Engineer: A leucine in a proline-rich target loop sits at the heart of this site. The target is a ricin B lectin domain-containing protein from Orbiliaceae: MPPTYSAPVLQSGTYIITSVSTNLKVSRTLGEDKSLLPKKVFVLPAKEQASTWDVTRNRDGTYILKNKGSPVVEIEDKLFAQLTGPPLETRWKVSSVYWHGADQWIIETPSGSDGWLLKDDPAADKDELKQVDVGPLIANLSLPPQYPAYERFRFTRVRATVG

The starting minibinder is: QPRSPSGSTYRVRLPDARIRRETVAGRDVLTLRGSFELRADDGFVFRAENSPVRFAFDEPDDPAAARALLAALAAQ

Here is the predicted structure of the unmutated complex.
């Protein structure tokens, strides 16, 4: 049987998530309004403090990804943390793309219909924070698939110093 | 530019996969769905099950891979 190796599997734990294309951290912000409406997930400038992620691997191999205590979901092609409200799909498929380098992953809906990416928006105000997009992932045609950096993310394990 | 681990030679196995040409987000793509396995000459193996993989078709990074996938599409 052909497999001579096993692809890395992301373990449950606490992580910092960074975008491969920007090398910046992915997080909710500290300065959110106090409503219970969904909170945007951004790529933060280097000077801003990012929150860690609680990553839980489910028995079926999908993942729940929480930032500041709330799981993230796709709403209208964007990434949000859902604080309250009706159940939305909170499961993600996190797949290793190790051929691009150590500790690189793509993050998709369970069906693979959409995934996390940073779309270029030339009309965007340069002073606005960039929200993470959720839409179809497209690889450059190669075998193995070559995902552009704006579709790839790193998960860096955090050693907890608090109880 | 990312490259395959060992070069351009691959064996493609599509036991339950289908290939479709479609437009996604305004781009011309080849979408592979179902179970498939890609094996490179150096022993690298990429395996996917029940997830689509969408390849940009307009300027392929690996023309040999593009030809292999187009041949597989034509044989369906």
């Amino acid at each position: 049987m052909p497999p001579t190796y096993s692809a890395p599997v992301l373990q449950s734990g606490t992580y910092i998530i960074t975008s491969v294309s920007t090398n910046l951290k992915v997080s909710r912000t500290l300065g959110e309004d106090k409503s219970l409406l969904p909170k945007k997930v951004f790529v933060l400038p280097a000077k801003e403090q990012a929150s860690t992620w609680d990553v839980t691997r489910n028995r079926d191999g999908t993942y729940i990804l929480k930032n500041k205590g709330s799981p993230v979901v796709e709403i209208e092609d964007k990434l949000f943390a859902q604080l309250t409200g009706p159940p939305l799909e909170t499961r993600w498929k996190v797949s290793s793309v190790y051929w691009h380098g150590a500790d690189q992953w793509i993050i998709e809906t369970p069906s693979g219909s959409d995934g996390w990416l940073l779309k270029d928006d030339p009309a965007a105000d340069k002073d606005e924070l960039k929200q993470v997009d959720v839409g179809p992932l497209i690889a450059n045609l190669s075998l193995p698939p070559q995902y552009p950096a704006y579709e790839r993310f790193r998960f860096t394990r955090v050693r907890a110093t608090v109880g | 530019q990312p490259r395959s681990p060992s070069g351009s030679t691959y064996r493609v196995r599509l036991p339950d996969a289908r290939i479709r040409r479609e437009t996604v987000a305004g781009r011309d793509v080849l979408t592979l769905r179902g179970s498939f396995e890609l094996r490179a000459d150096d022993g690298f193996v990429f395996r996917a099950e029940n997830s689509p993989v969408r390849f940009a078709f307009d300027e392929p990074d690996d023309p040999a891979a593009a030809r292999a996938l187009l041949a597989a599409l034509a044989a369906q």

How do they meet?

Analyst: That leucine, L141, lies against the binder's helix and hydrogen-bonds through its backbone to the preceding binder loop. Binder strand 6 pairs with target A139. Structures and binding changes alike come from computational prediction, not measurement. Residues numbered above 76 are the target's; the rest are the binder's unless I specify otherwise.

Engineer: What does F to L at position 57 do?

Analyst: It is predicted to stabilize the complex, and becomes the running best. Either side chain at this loop position only grazes L141, so the contacts don't explain the gain.

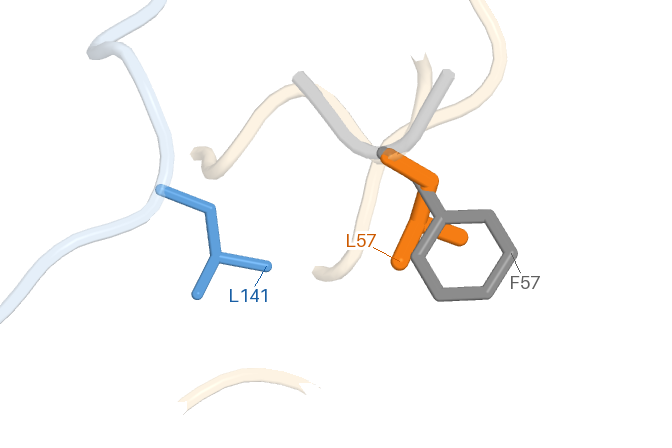
F to L at position 57 beside L141, with the old side chain gray, the new orange and the target blue. In every panel, a dashed line is a polar contact in that particular model; the text follows the consensus of the predictions, so the two can differ.

Engineer: And F to Y at position 55, P to I at 60 and D to V at 62?

Analyst: Together they are predicted to destabilize the complex greatly. Y55 adds a hydrogen bond to the S142 backbone and position 60 stays peripheral, but loop residues 61 and 62 lose their backbone bonds to L141. That loss may be the cost, though no mutation is isolated.

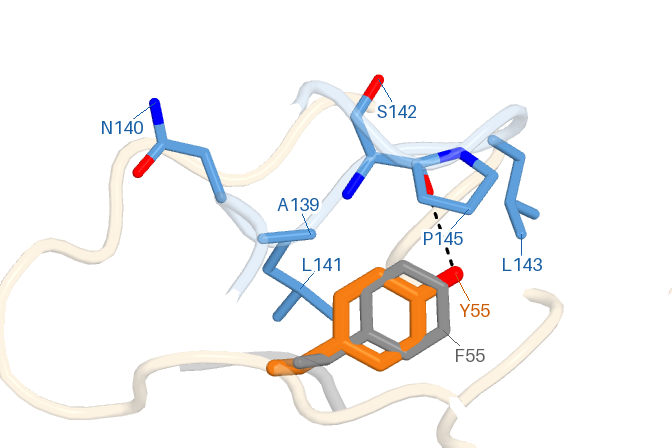
F to Y at position 55, with target A139 through L143 and P145.

Engineer: What about V to L at position 24, F to W at 46 and D to P at 62?

Analyst: Strong destabilization is predicted. L24 loosens contact with P136 and I138, while W46 keeps the old ring's partners. Proline has no amide hydrogen to donate, and the loop's backbone bonds to L141 vanish again, a plausible shared cause.

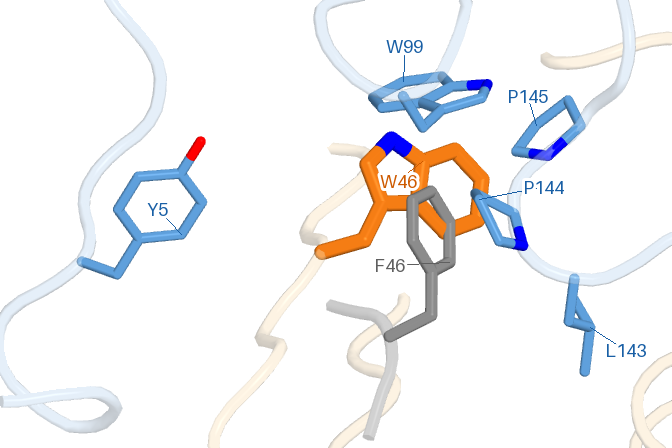
F to W at position 46, with target W99, L143, P144 and P145.

Engineer: R to Y at position 47?

Analyst: Predicted stability holds about level. On strand 5, arginine only brushes target Y5, and tyrosine finds no lasting partner.

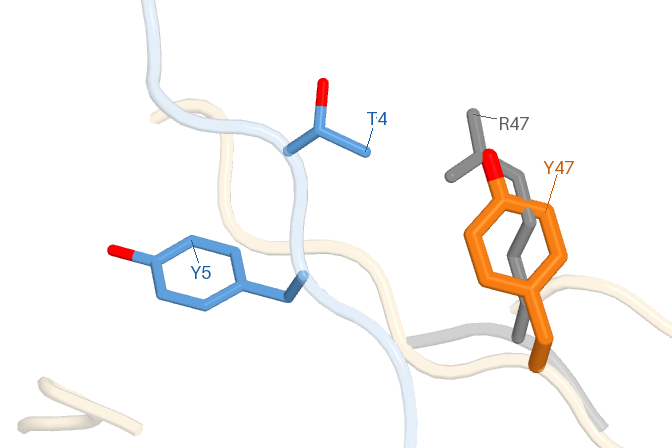
R to Y at position 47, with target T4 and Y5.

Engineer: How about F to S at position 46, A to I at 48 and R to K at 54?

Analyst: The complex is predicted to be about as stable as before. S46 trades W99, P144 and P145 for L143, which I48 skims. K54 keeps bonds to G112 and A139 but drops arginine's other contacts. These losses may be cheap, or offset within the variant.

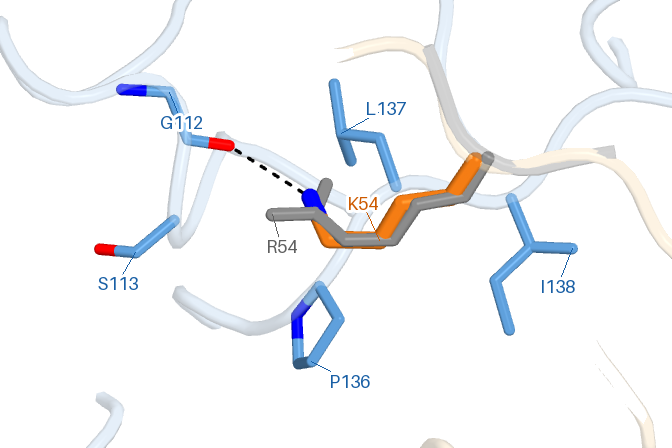
R to K at position 54, with target G112, S113 and P136 through I138.

Engineer: P to A at position 2?

Analyst: No real change in stability is predicted. A faint contact between this loop and Q146 disappears, and probably contributes little.

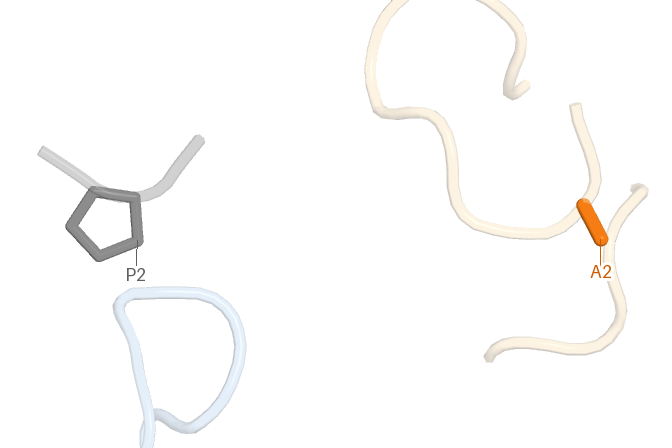
P to A at position 2, with the old binder overlaid on the new pose.

Engineer: A to L at position 65?

Analyst: This is predicted to stabilize the complex, and joins L57 in the running best. From the helix, alanine reaches only L143, whereas leucine spans L141, S142 and L143. P60 also settles against L141. The longer nonpolar side chain likely buries the target's leucines more fully.

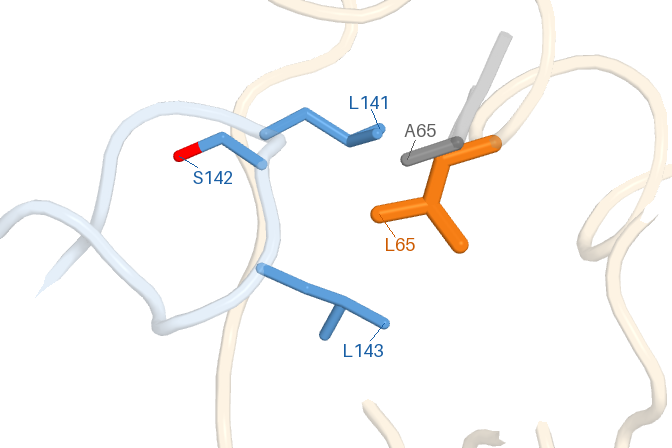
A to L at position 65, with target L141, S142 and L143.

Engineer: What happens with R to E at position 3, F to V at 44 and P to E at 63?

Analyst: The variant is predicted to destabilize the complex severely. R3 and F44 both rest against L143 and P144; their replacements lose hold, and the binder shifts. Position 63 has no persistent contact either way. Uncovering that patch may matter, but the mutations' effects can't be separated.

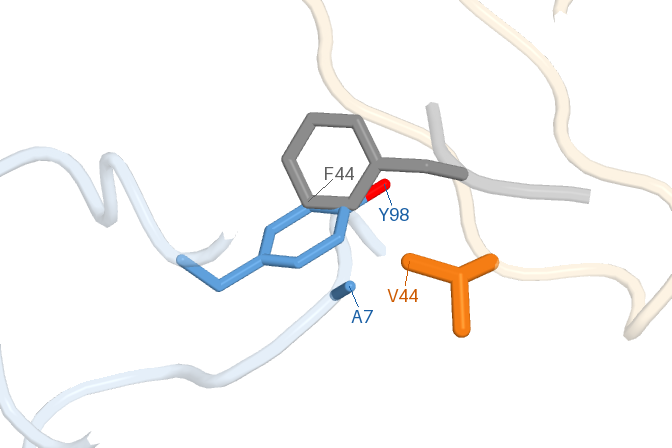
F to V at position 44, with target A7 and Y98 and the old binder overlaid on the new pose.

Engineer: And V to E at position 24, F to V at 44 and A to L at 56?

Analyst: Predicted stability is essentially unchanged. E24 still meets P136 and I138, L56 keeps the backbone bond to A139, and V44 retains L143 while losing P144. Valine at 44 can therefore be tolerated, suggesting the previous drop involves the glutamates at 3 or 63.

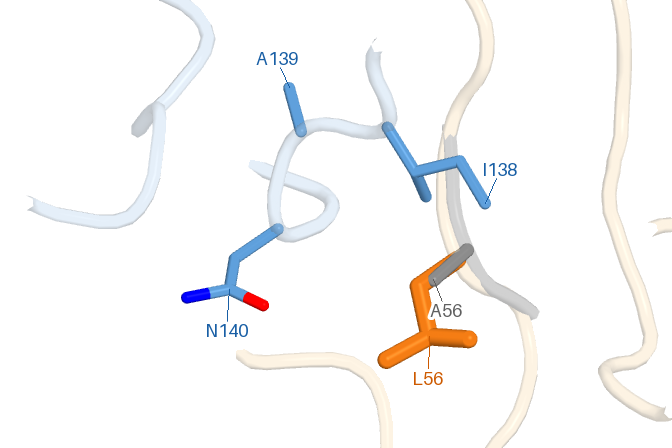
A to L at position 56, with target I138, A139 and N140.

Engineer: F to L at position 55?

Analyst: It is predicted neither to stabilize nor to destabilize the complex. Leucine lies against L141 and P145 just as phenylalanine does, so an aromatic ring seems optional here.

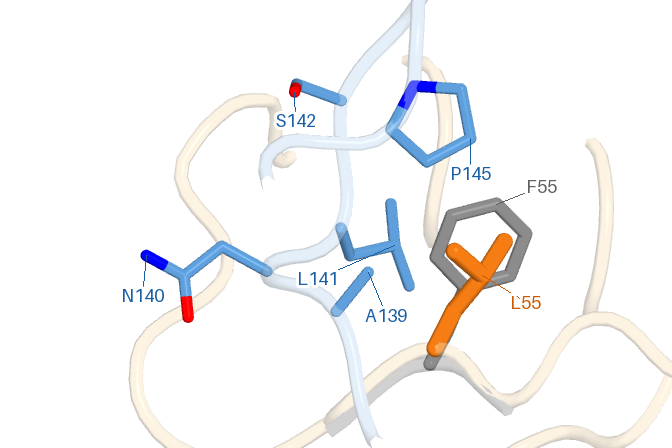
F to L at position 55, with target A139 through S142 and P145.

Engineer: R to M at position 54?

Analyst: Stability stays similar in the prediction. Methionine touches S113 and keeps the backbone pairing with A139, but cannot make arginine's side-chain bonds to G112, S113 and L137. Those may be dispensable, or a new bond from R33 to S111 may compensate.

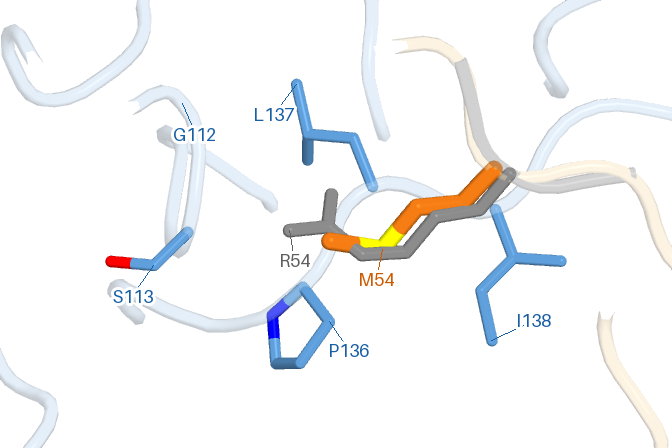
R to M at position 54, with target G112, S113 and P136 through I138.

Engineer: What about P to T at position 52, A to L at 56 and D to F at 61?

Analyst: These are predicted to stabilize the complex, and all enter the running best. T52 keeps proline's G112 contact and adds a hydrogen bond to the S111 backbone, which R33 also engages. L56 gains nonpolar contact with I138, and F61 lies against N140 and Q146, both keeping their backbone bonds. Wider coverage around intact pairing probably helps, though no single mutation can be credited.

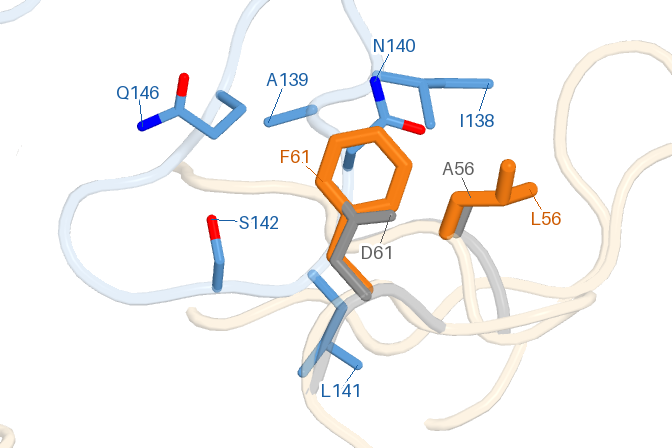
D to F at position 61 and A to L at 56, with target I138 through S142 and Q146.

Engineer: L to S at position 57?

Analyst: The predicted effect on stability is negligible. Serine, like leucine, sits at the fringe of L141. Perhaps the earlier gain here reflects removing phenylalanine more than adding leucine.

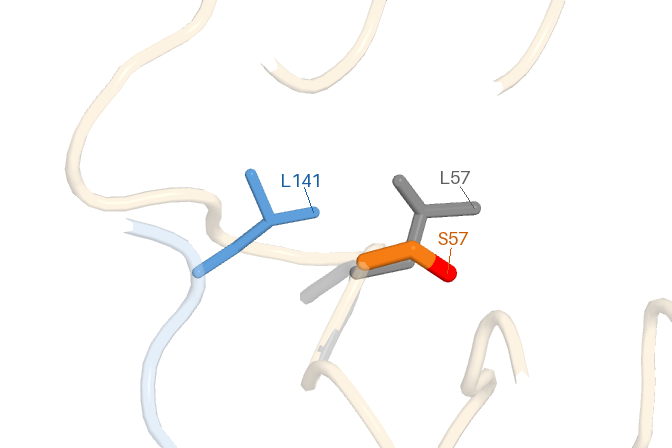
L to S at position 57, with target L141.

Engineer: And F to V at position 46, R to W at 47 and L to F at 69?

Analyst: That combination is predicted to destabilize the complex. V46 gives up W99, L143 and P145, position 47 remains unengaged, and F69 keeps contact with L141. Losing the ring at 46 could contribute, but serine there is tolerated in another combination, so the cause is uncertain.

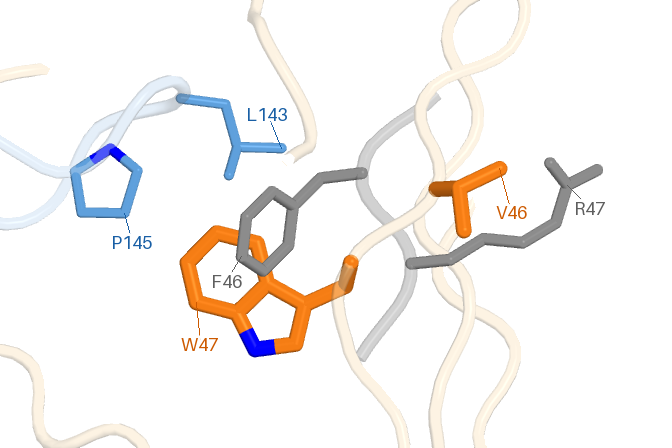
F to V at position 46 and R to W at 47, with target L143 and P145 and the old binder overlaid on the new pose.

Engineer: S to A at position 51?

Analyst: The complex's predicted stability hardly moves. Removing this loop's hydroxyl costs a hydrogen bond to K93, which apparently adds little.

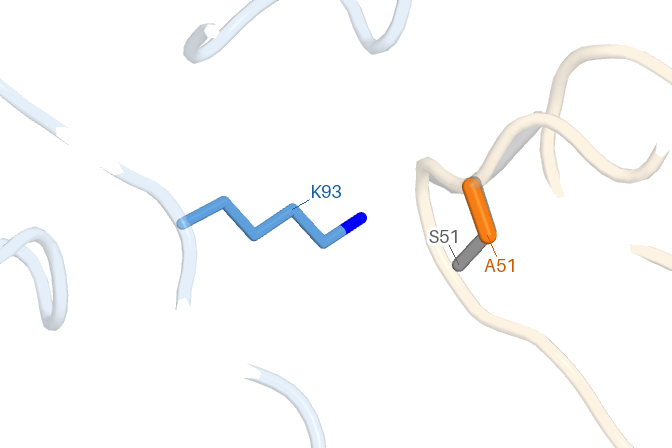
S to A at position 51, with target K93.

Engineer: A to I at position 66?

Analyst: Isoleucine is predicted to destabilize the complex. It contacts L141 as alanine does, but packing is lost between P60 and L141, R3 and L143, and R54 and L137. A bulky, branched residue may crowd this part of the helix.

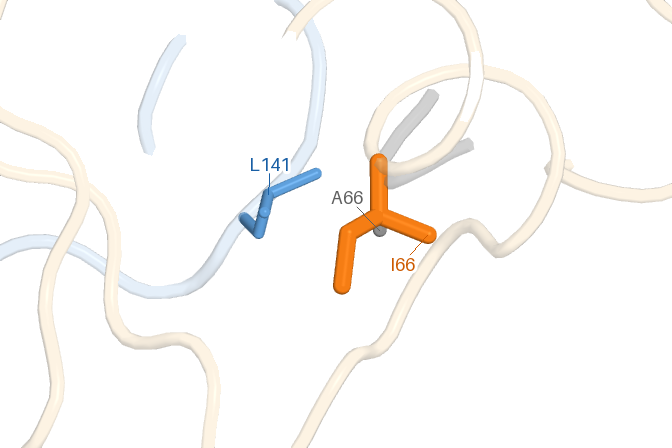
A to I at position 66, with target L141.

Engineer: Which variant is best overall?

Analyst: The one combining P to T at position 52, A to L at 56, F to L at 57, D to F at 61 and A to L at 65. It is predicted to stabilize the complex greatly relative to the start, with a confidently modelled interface.

Its sequence is: QPRSPSGSTYRVRLPDARIRRETVAGRDVLTLRGSFELRADDGFVFRAENSTVRFLLDEPFDPALARALLAALAAQ

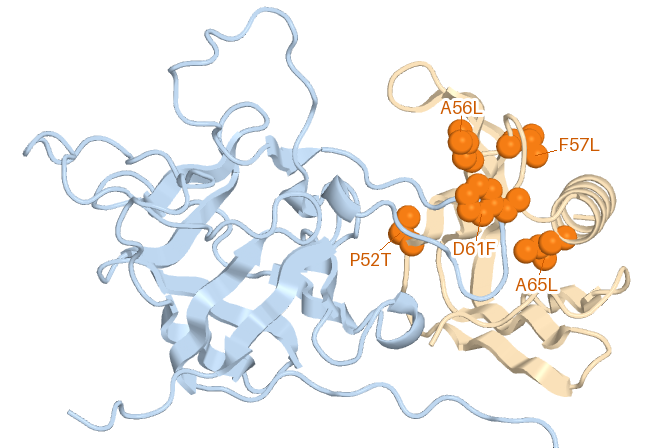
The whole final complex, with the target pale blue, the binder pale orange and side chains differing from the start as orange spheres.

Engineer: So what does this target want from a binder?

Analyst: The predictions favor backbone pairing surrounded by nonpolar packing. Binder positions 54 and 56 pair with A139, and 61 and 62 with L141. Around L141 and L143, they favor leucine at 65, a small alanine at 66, and phenylalanine or leucine at 55. T52, L56 and F61 are favored as a set, while side-chain hydrogen bonds from 51 and 54 appear optional.

They disfavor phenylalanine at 57 and isoleucine at 66. With less certainty about individual mutations, they also argue against valine or proline at 62, and against combinations that pull both R3 and F44 away from L143 and P144.